Interviewer: What surface does the binder cover on this target, a glutathione S-transferase family protein from Pseudomonadota?

Designer: A patch of helices and loops that brings together residues from near both ends of the chain. Structures and outcomes here are computed, not measured: every effect on binding is a judgment drawn from how a predicted interface is rated.

Interviewer: The target sequence is: MIDAYLWVTGNPRKILVMFEETGLDYRVHVVNIYAGEQFAPDFLKLSPNNKVPVIVDQDGPGGAPLSVFESGAILEYLADKSGRFLPTEGAGRYKVLEWLHLVAANLSPALGQAHYFVTEFPDASQHAADRFRNETARVFRVLDECLADKDWIATAEYSIADISAYGRVRGWKNAGIQIDDTKRLKDWLARMEARPAVGRADAVINEMRAGLPKVDSEETHSILYGERQMARR

The starting design, an 86-residue minibinder, is: MTQEEKLEAQEEELAEILKKLGKAKTEEEASELREKIAEQAFKIARDHGLSLPQTIGVVDDVAEPFLSDFQKYMVWKELNEYAARQ

Predicted starting complex, target first:
Amino acid sequence: MIDAYLWVTGNPRKILVMFEETGLDYRVHVVNIYAGEQFAPDFLKLSPNNKVPVIVDQDGPGGAPLSVFESGAILEYLADKSGRFLPTEGAGRYKVLEWLHLVAANLSPALGQAHYFVTEFPDASQHAADRFRNETARVFRVLDECLADKDWIATAEYSIADISAYGRVRGWKNAGIQIDDTKRLKDWLARMEARPAVGRADAVINEMRAGLPKVDSEETHSILYGERQMARR
Amino acid sequence: MTQEEKLEAQEEELAEILKKLGKAKTEEEASELREKIAEQAFKIARDHGLSLPQTIGVVDDVAEPFLSDFQKYMVWKELNEYAARQ
Repeated sequence: MIDAYLWVTGNPRKILVMFEETGLDYRVHVVNIYAGEQFAPDFLKLSPNNKVPVIVDQDGPGGAPLSVFESGAILEYLADKSGRFLPTEGAGRYKVLEWLHLVAANLSPALGQAHYFVTEFPDASQHAADRFRNETARVFRVLDECLADKDWIATAEYSIADISAYGRVRGWKNAGIQIDDTKRLKDWLARMEARPAVGRADAVINEMRAGLPKVDSEETHSILYGERQMARR
Repeated sequence: MTQEEKLEAQEEELAEILKKLGKAKTEEEASELREKIAEQAFKIARDHGLSLPQTIGVVDDVAEPFLSDFQKYMVWKELNEYAARQ
């Protein structure tokens, strides 16, 4: 049994897609980061960066419990545990890993900042909005080019690189990106969305949204973007 | 009109309200628009047999180009509260 600590955002969604693709048994624990639940002391023991997703595999290496944070590390762990969506050795493994790291180090940060300056705070800085929108668009073109002769990002086979990229590329509208400028990536996005596992992950996300507690608008704003992020714990 | 065509028209109506919410300047205006969003969302739910999670999913998908994360969260809360009043 694997315990998954998730919210409804892009990086946790990668983990749900991976669980549904592999058929590994899992149990969802909702961590409402809009309500500040990521700052709870017991959660911080699992996630020192105060972020979701996190997993605890109760039957980890040697039969002992193991916690893993960072969506890329979690995807790699689940691929190794299931034997699926990451080659166990050889050049293909590193082709998948290089794209996994591109998403974590380039796409996710750029898209996150573009979302902030384009959508969340559009009047804060046009220069920042342009810079991060342009960097996000550049990474989208890199992804589009790698699909010139393949249906999937890293190799000829569907992999955790696709699952990771999907969690971020699906948010293109919120970053001020025009997906039609990258037609191969647009077609790839449609292939991802057609996968039954993606549909099942969407259903789990919607169940999480249906159970949300009341939190006032000023406190939520402070949690997402303000003093709560900067507070000493 | 097919069920699919009816849903698309209802989603277009929903999108117009969501677009207005994205541009709302006061909490009073935003609150009124969230109530209208809930009314339209649950009309869609009744017409198409949607559960609450499915209804939230439809609204969130249509809202994507218009709303910030904060605004979407406030809409999810309104939908949950509206459902509890039924």

What happens with P53S+L67V?

Designer: Binder Pro53, in helix 3, rests on target Asn206, Glu207 and Ala210, while loop residue Leu67 grazes target Thr119 and Asn174. The calculation disfavors the pair. Ser53 hydrogen-bonds to Glu207 but leaves Ala210, so a polar bond may be poor compensation for nonpolar packing.

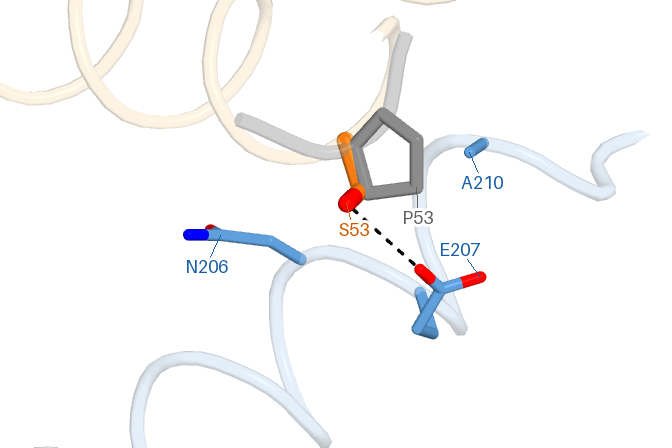
P53S beside target Asn206, Glu207 and Ala210, with the old side chain gray, the new one orange and target residues blue. In every panel, a dashed line is a polar contact in that particular model; the discussion ignores those that don't recur across predictions.

Interviewer: And P53I+E81H?

Designer: This replaces the same proline, along with Glu81 in helix 4, which forms a salt bridge with target Lys214. It is strongly disfavored. Ile53 also misses Ala210, and His81 finds no lasting partner. Either loss could matter.

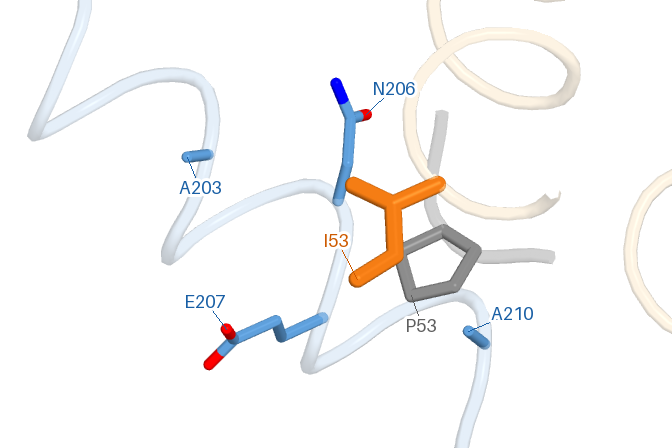
P53I with target Ala203, Asn206, Glu207 and Ala210.

Interviewer: What about Q3A+W76Y?

Designer: Gln3, in helix 1, has no stable contact with the target. Trp76, in helix 4, lies against target Val8, Tyr34, Arg209 and Leu212. The calculation strongly favors this design, making it the best so far. Tyr76 trades Tyr34 for Thr9 and hydrogen-bonds to Arg209, while binder Phe70 picks up Tyr34. The smaller ring probably lets the helix settle better, though Q3A may contribute.

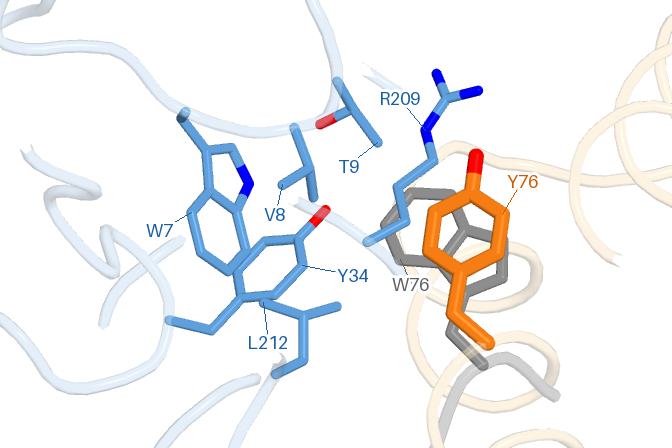
W76Y among target Trp7, Val8, Thr9, Tyr34, Arg209 and Leu212.

Interviewer: With those substitutions kept, how does E64Q+L67F do?

Designer: Glu64, in helix 3, hydrogen-bonds to target Asn174 through side chain and backbone, and Leu67 brushes target His115, Thr119 and Asn174. The result is heavily disfavored. The binder has no reliable predicted placement, so contacts cannot say whether the lost charge or the added bulk is responsible.

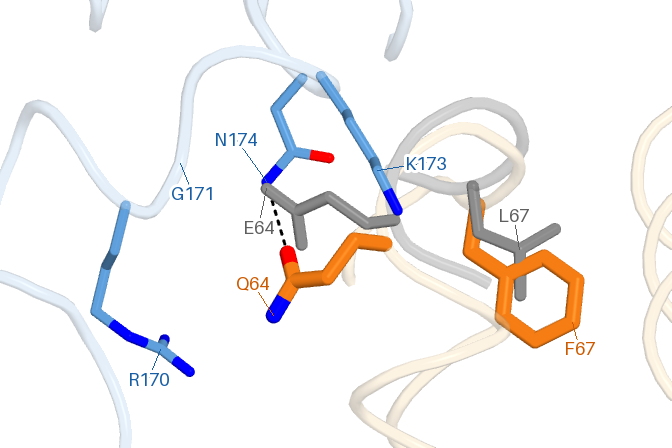
E64Q+L67F with target Arg170, Gly171, Lys173 and Asn174.

Interviewer: What does I56V+E64V do?

Designer: Ile56, in helix 3, leans on target Arg209 and Ala210, and Glu64 again starts out bonded to Asn174. The calculation disfavors this by a wide margin. Val56 keeps its neighbors, but Val64 can only pack against Lys173 and Asn174. The missing hydrogen bonds are a plausible cause.

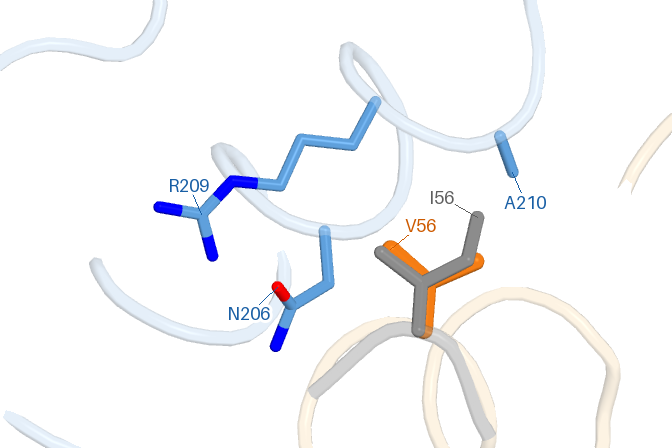
I56V next to target Asn206, Arg209 and Ala210.

Interviewer: And F70Y+Y73F, on helix 4?

Designer: Phe70 meets target Tyr34 through packing and a backbone hydrogen bond, while Tyr73 sits among target Trp7, Tyr34, Leu212 and Val215. The exchange is disfavored. Phe73 keeps those partners and Tyr70 even adds a hydrogen bond to Ser217, so the contacts leave the decline unexplained.

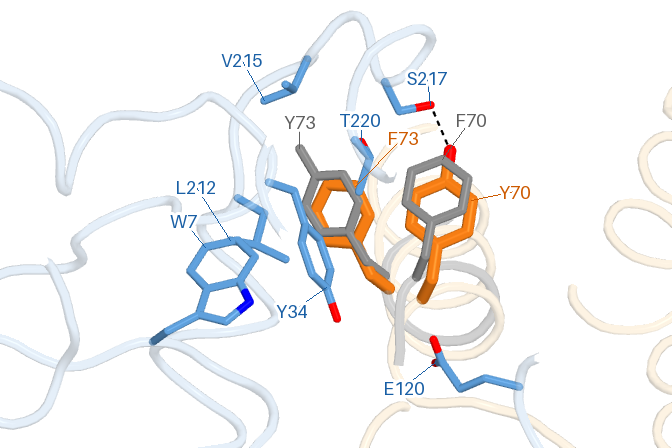
F70Y+Y73F with target Trp7, Tyr34, Glu120, Leu212, Val215, Ser217 and Thr220.

Interviewer: How does L52Y+E64W fare?

Designer: Leu52, in helix 3, touches target Ala210, and Glu64 holds Asn174. This design is sharply disfavored. Tyr52 stays on Ala210, but Trp64 moves to target Arg170 and Trp172, and binder Pro53 and Ser68 lose contacts. The large ring seems to displace the binder.

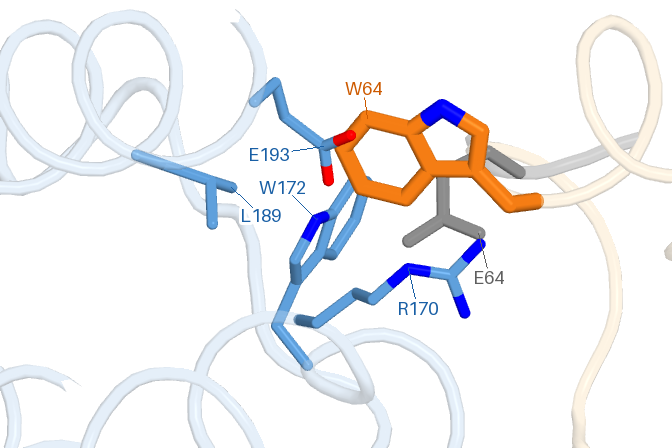
E64W, with the old binder laid onto the new pose, near target Arg170, Trp172, Leu189 and Glu193.

Interviewer: What about P53N+Y76E?

Designer: Pro53 covers target Asn206, Glu207 and Ala210. Tyr76 fits among target Val8, Thr9, Arg209 and Leu212, hydrogen-bonding to the arginine. The calculation strongly disfavors the pair and cannot position the binder with confidence. Glutamate might complement Arg209, but would probably suit the nonpolar valine and leucine poorly.

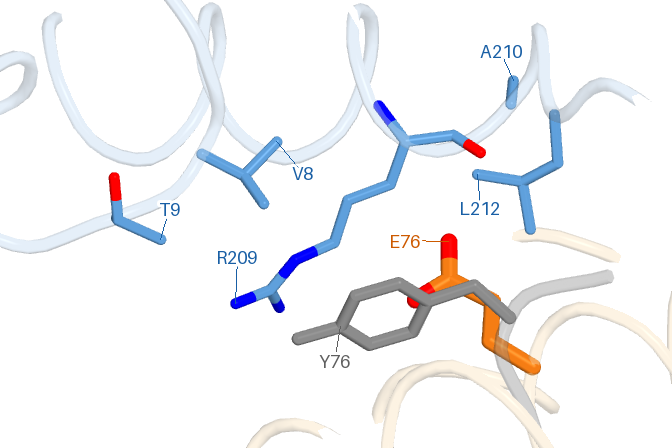
Y76E with target Val8, Thr9, Arg209, Ala210 and Leu212.

Interviewer: And P53F+K77F?

Designer: Besides that proline, this replaces Lys77 in helix 4, which lies against target Lys214. It too is heavily disfavored. Phe77 adds target Pro213, but Phe53 gives up Asn206, and binder Leu52 comes off Ala210. Compact proline may fit this helical surface better than any of its replacements so far.

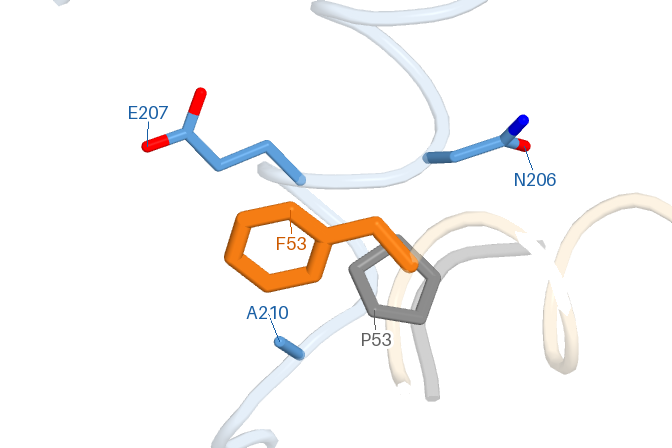
P53F beside target Asn206, Glu207 and Ala210.

Interviewer: What happens with K6L+K77L?

Designer: Lys6, in helix 1, makes no lasting target contact, and Lys77 adjoins target Lys214. This pair is favored by the calculation and becomes the best design so far. Leu77 packs against target Val215, and binder Glu64 regains Lys173. Replacing a like-charged pairing with a nonpolar one could explain the gain, although K6L cannot be ruled out.

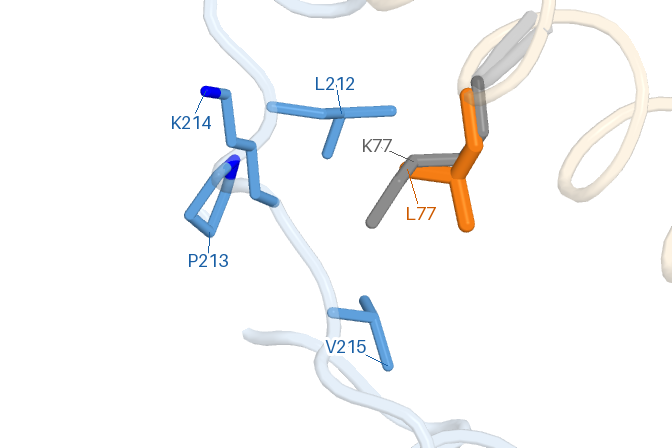
K77L along target Leu212, Pro213, Lys214 and Val215.

Interviewer: Carrying both leucines forward, what does Y73I+N80I do?

Designer: Tyr73 now packs against target Trp7, Tyr34 and Leu212 and hydrogen-bonds to Asn32. Asn80, in helix 4, bonds to the target backbone at Arg209 and Ala210. The calculation disfavors the change. Both isoleucines find packing, but their side chains cannot make those hydrogen bonds, which likely accounts for the cost.

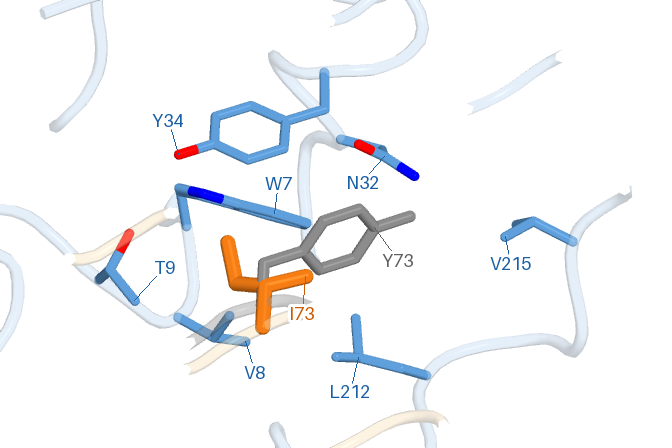
Y73I among target Trp7, Val8, Thr9, Asn32, Tyr34, Leu212 and Val215.

Interviewer: And T55I+F70Y?

Designer: Thr55, in helix 3, has no regular target partner, while Phe70 touches target Tyr34 and Leu224. The calculation is essentially indifferent, so neither substitution is kept. Ile55 stays out of contact and Tyr70 reproduces what phenylalanine did. That hints that Y73F caused the earlier decline, though the surrounding sequence differs.

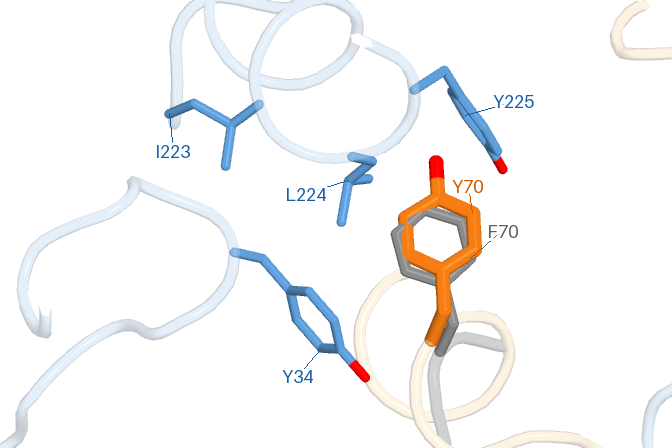
F70Y with target Tyr34, Ile223, Leu224 and Tyr225.

Interviewer: How about E64V+F70W?

Designer: Glu64 rests on target Lys173 and bonds to Asn174, and Phe70 has its backbone bond to Tyr34. This design is disfavored by a large margin. Val64 only skims Arg170 and Lys173. Trp70 reaches Glu120, Ser217 and Thr220 but loses that backbone bond. Weakened anchoring at both positions may let the binder shift.

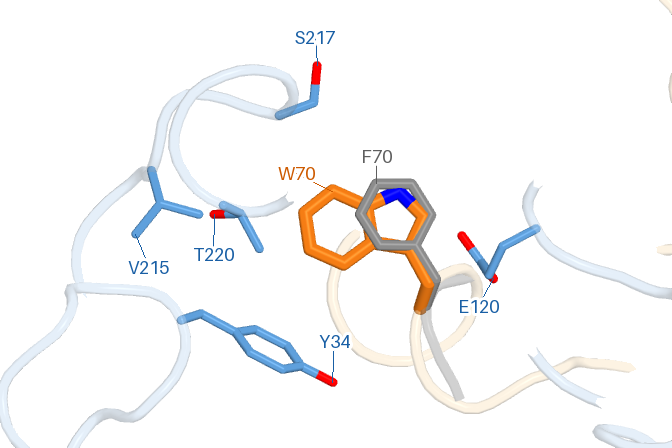
F70W, with the old binder laid onto the new pose, near target Tyr34, Glu120, Val215, Ser217 and Thr220.

Interviewer: What comes of E27Q+I56M?

Designer: Glu27, in helix 2, has no consistent target contact, and Ile56 sits on target Arg209 and Ala210. The pair is disfavored. Met56 swaps Ala210 for Asn206, and binder Asn80 loses its bond to the Ala210 backbone. A longer, flexible side chain may seat this region less well.

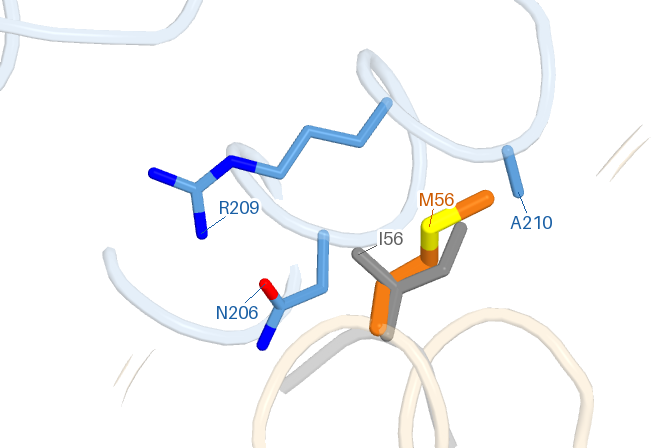
I56M beside target Asn206, Arg209 and Ala210.

Interviewer: And M74F+Y76F?

Designer: Met74, in helix 4, touches target Leu224, while Tyr76 spans target Val8, Thr9, Arg209 and Leu212. The calculation rates this about even, and the best design so far stands. Phe74 adds Ile223, whereas Phe76 retains only packing against Arg209. Either a gain offsets a loss, or the ring at 76 matters more than its hydroxyl.

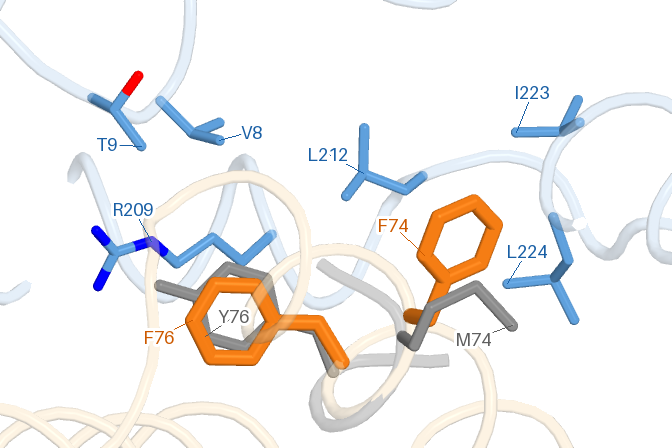
M74F+Y76F with target Val8, Thr9, Arg209, Leu212, Ile223 and Leu224.

Interviewer: What about L67K+Y76M?

Designer: Leu67 lightly touches target His115 and Thr119, and Tyr76 occupies that same site by Arg209. The design is strongly disfavored, with no dependable binding arrangement predicted. As with glutamate, losing the ring at 76 may be the trouble, but the new charge at 67 could also be.

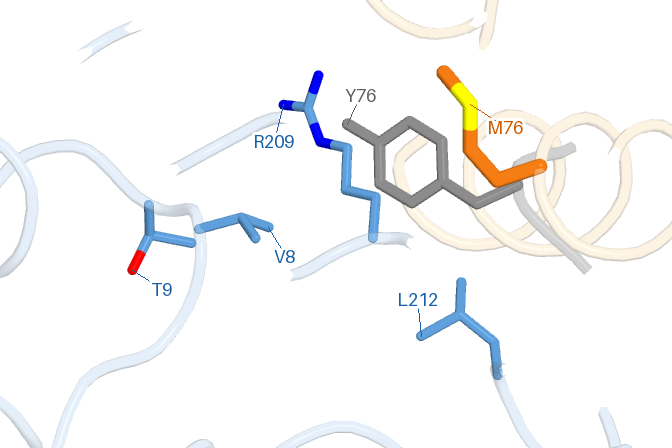
Y76M with target Val8, Thr9, Arg209 and Leu212.

Interviewer: And E27D+N80Y?

Designer: Glu27 has no stable target partner, whereas Asn80 bonds to the backbone of target Arg209 and Ala210. The calculation heavily disfavors this. Tyr80 lies on Ala210 and Gly211 without those bonds, and binder Leu52 and Pro53 leave Ala210. As with isoleucine, the small amide appears hard to replace.

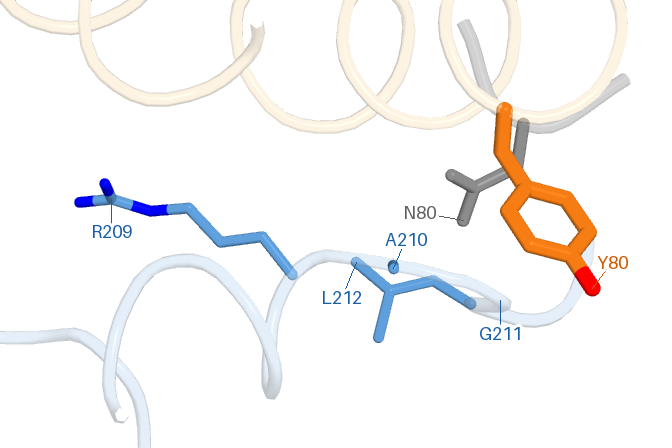
N80Y against target Arg209, Ala210, Gly211 and Leu212.

Interviewer: Which design comes out best overall?

Designer: The one carrying Q3A+K6L+W76Y+K77L. The calculation strongly favors it over the start, and its interface is predicted with confidence.

Its sequence is: MTAEELLEAQEEELAEILKKLGKAKTEEEASELREKIAEQAFKIARDHGLSLPQTIGVVDDVAEPFLSDFQKYMVYLELNEYAARQ

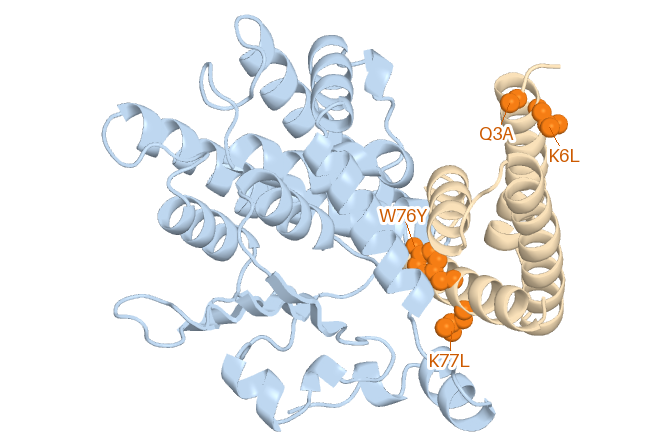
The whole final complex, with the target pale blue, the binder pale orange and side chains that differ from the start as orange spheres.

Interviewer: So what does this target want from a binder?

Designer: The predictions favor an interface carried by helices 3 and 4, though paired substitutions make each assignment an inference. On helix 3, they favor compact Pro53 and branched Ile56 around target Ala210, and acidic Glu64 by target Lys173 and Asn174.

On helix 4, they favor phenylalanine or tyrosine at 70 against target Tyr34, and Tyr73 within reach of target Asn32. Position 76 suits a single aromatic ring beside target Arg209, with tyrosine making the fuller contact. Leu77 offers nonpolar packing to target Val215, and Asn80 supplies an amide for the target backbone at Arg209 and Ala210.

They disfavor designs that replace Pro53 or Glu64, remove the ring at 76, give up the hydrogen-bonding side chains at 73 and 80, or put large rings at 53, 64 or 80.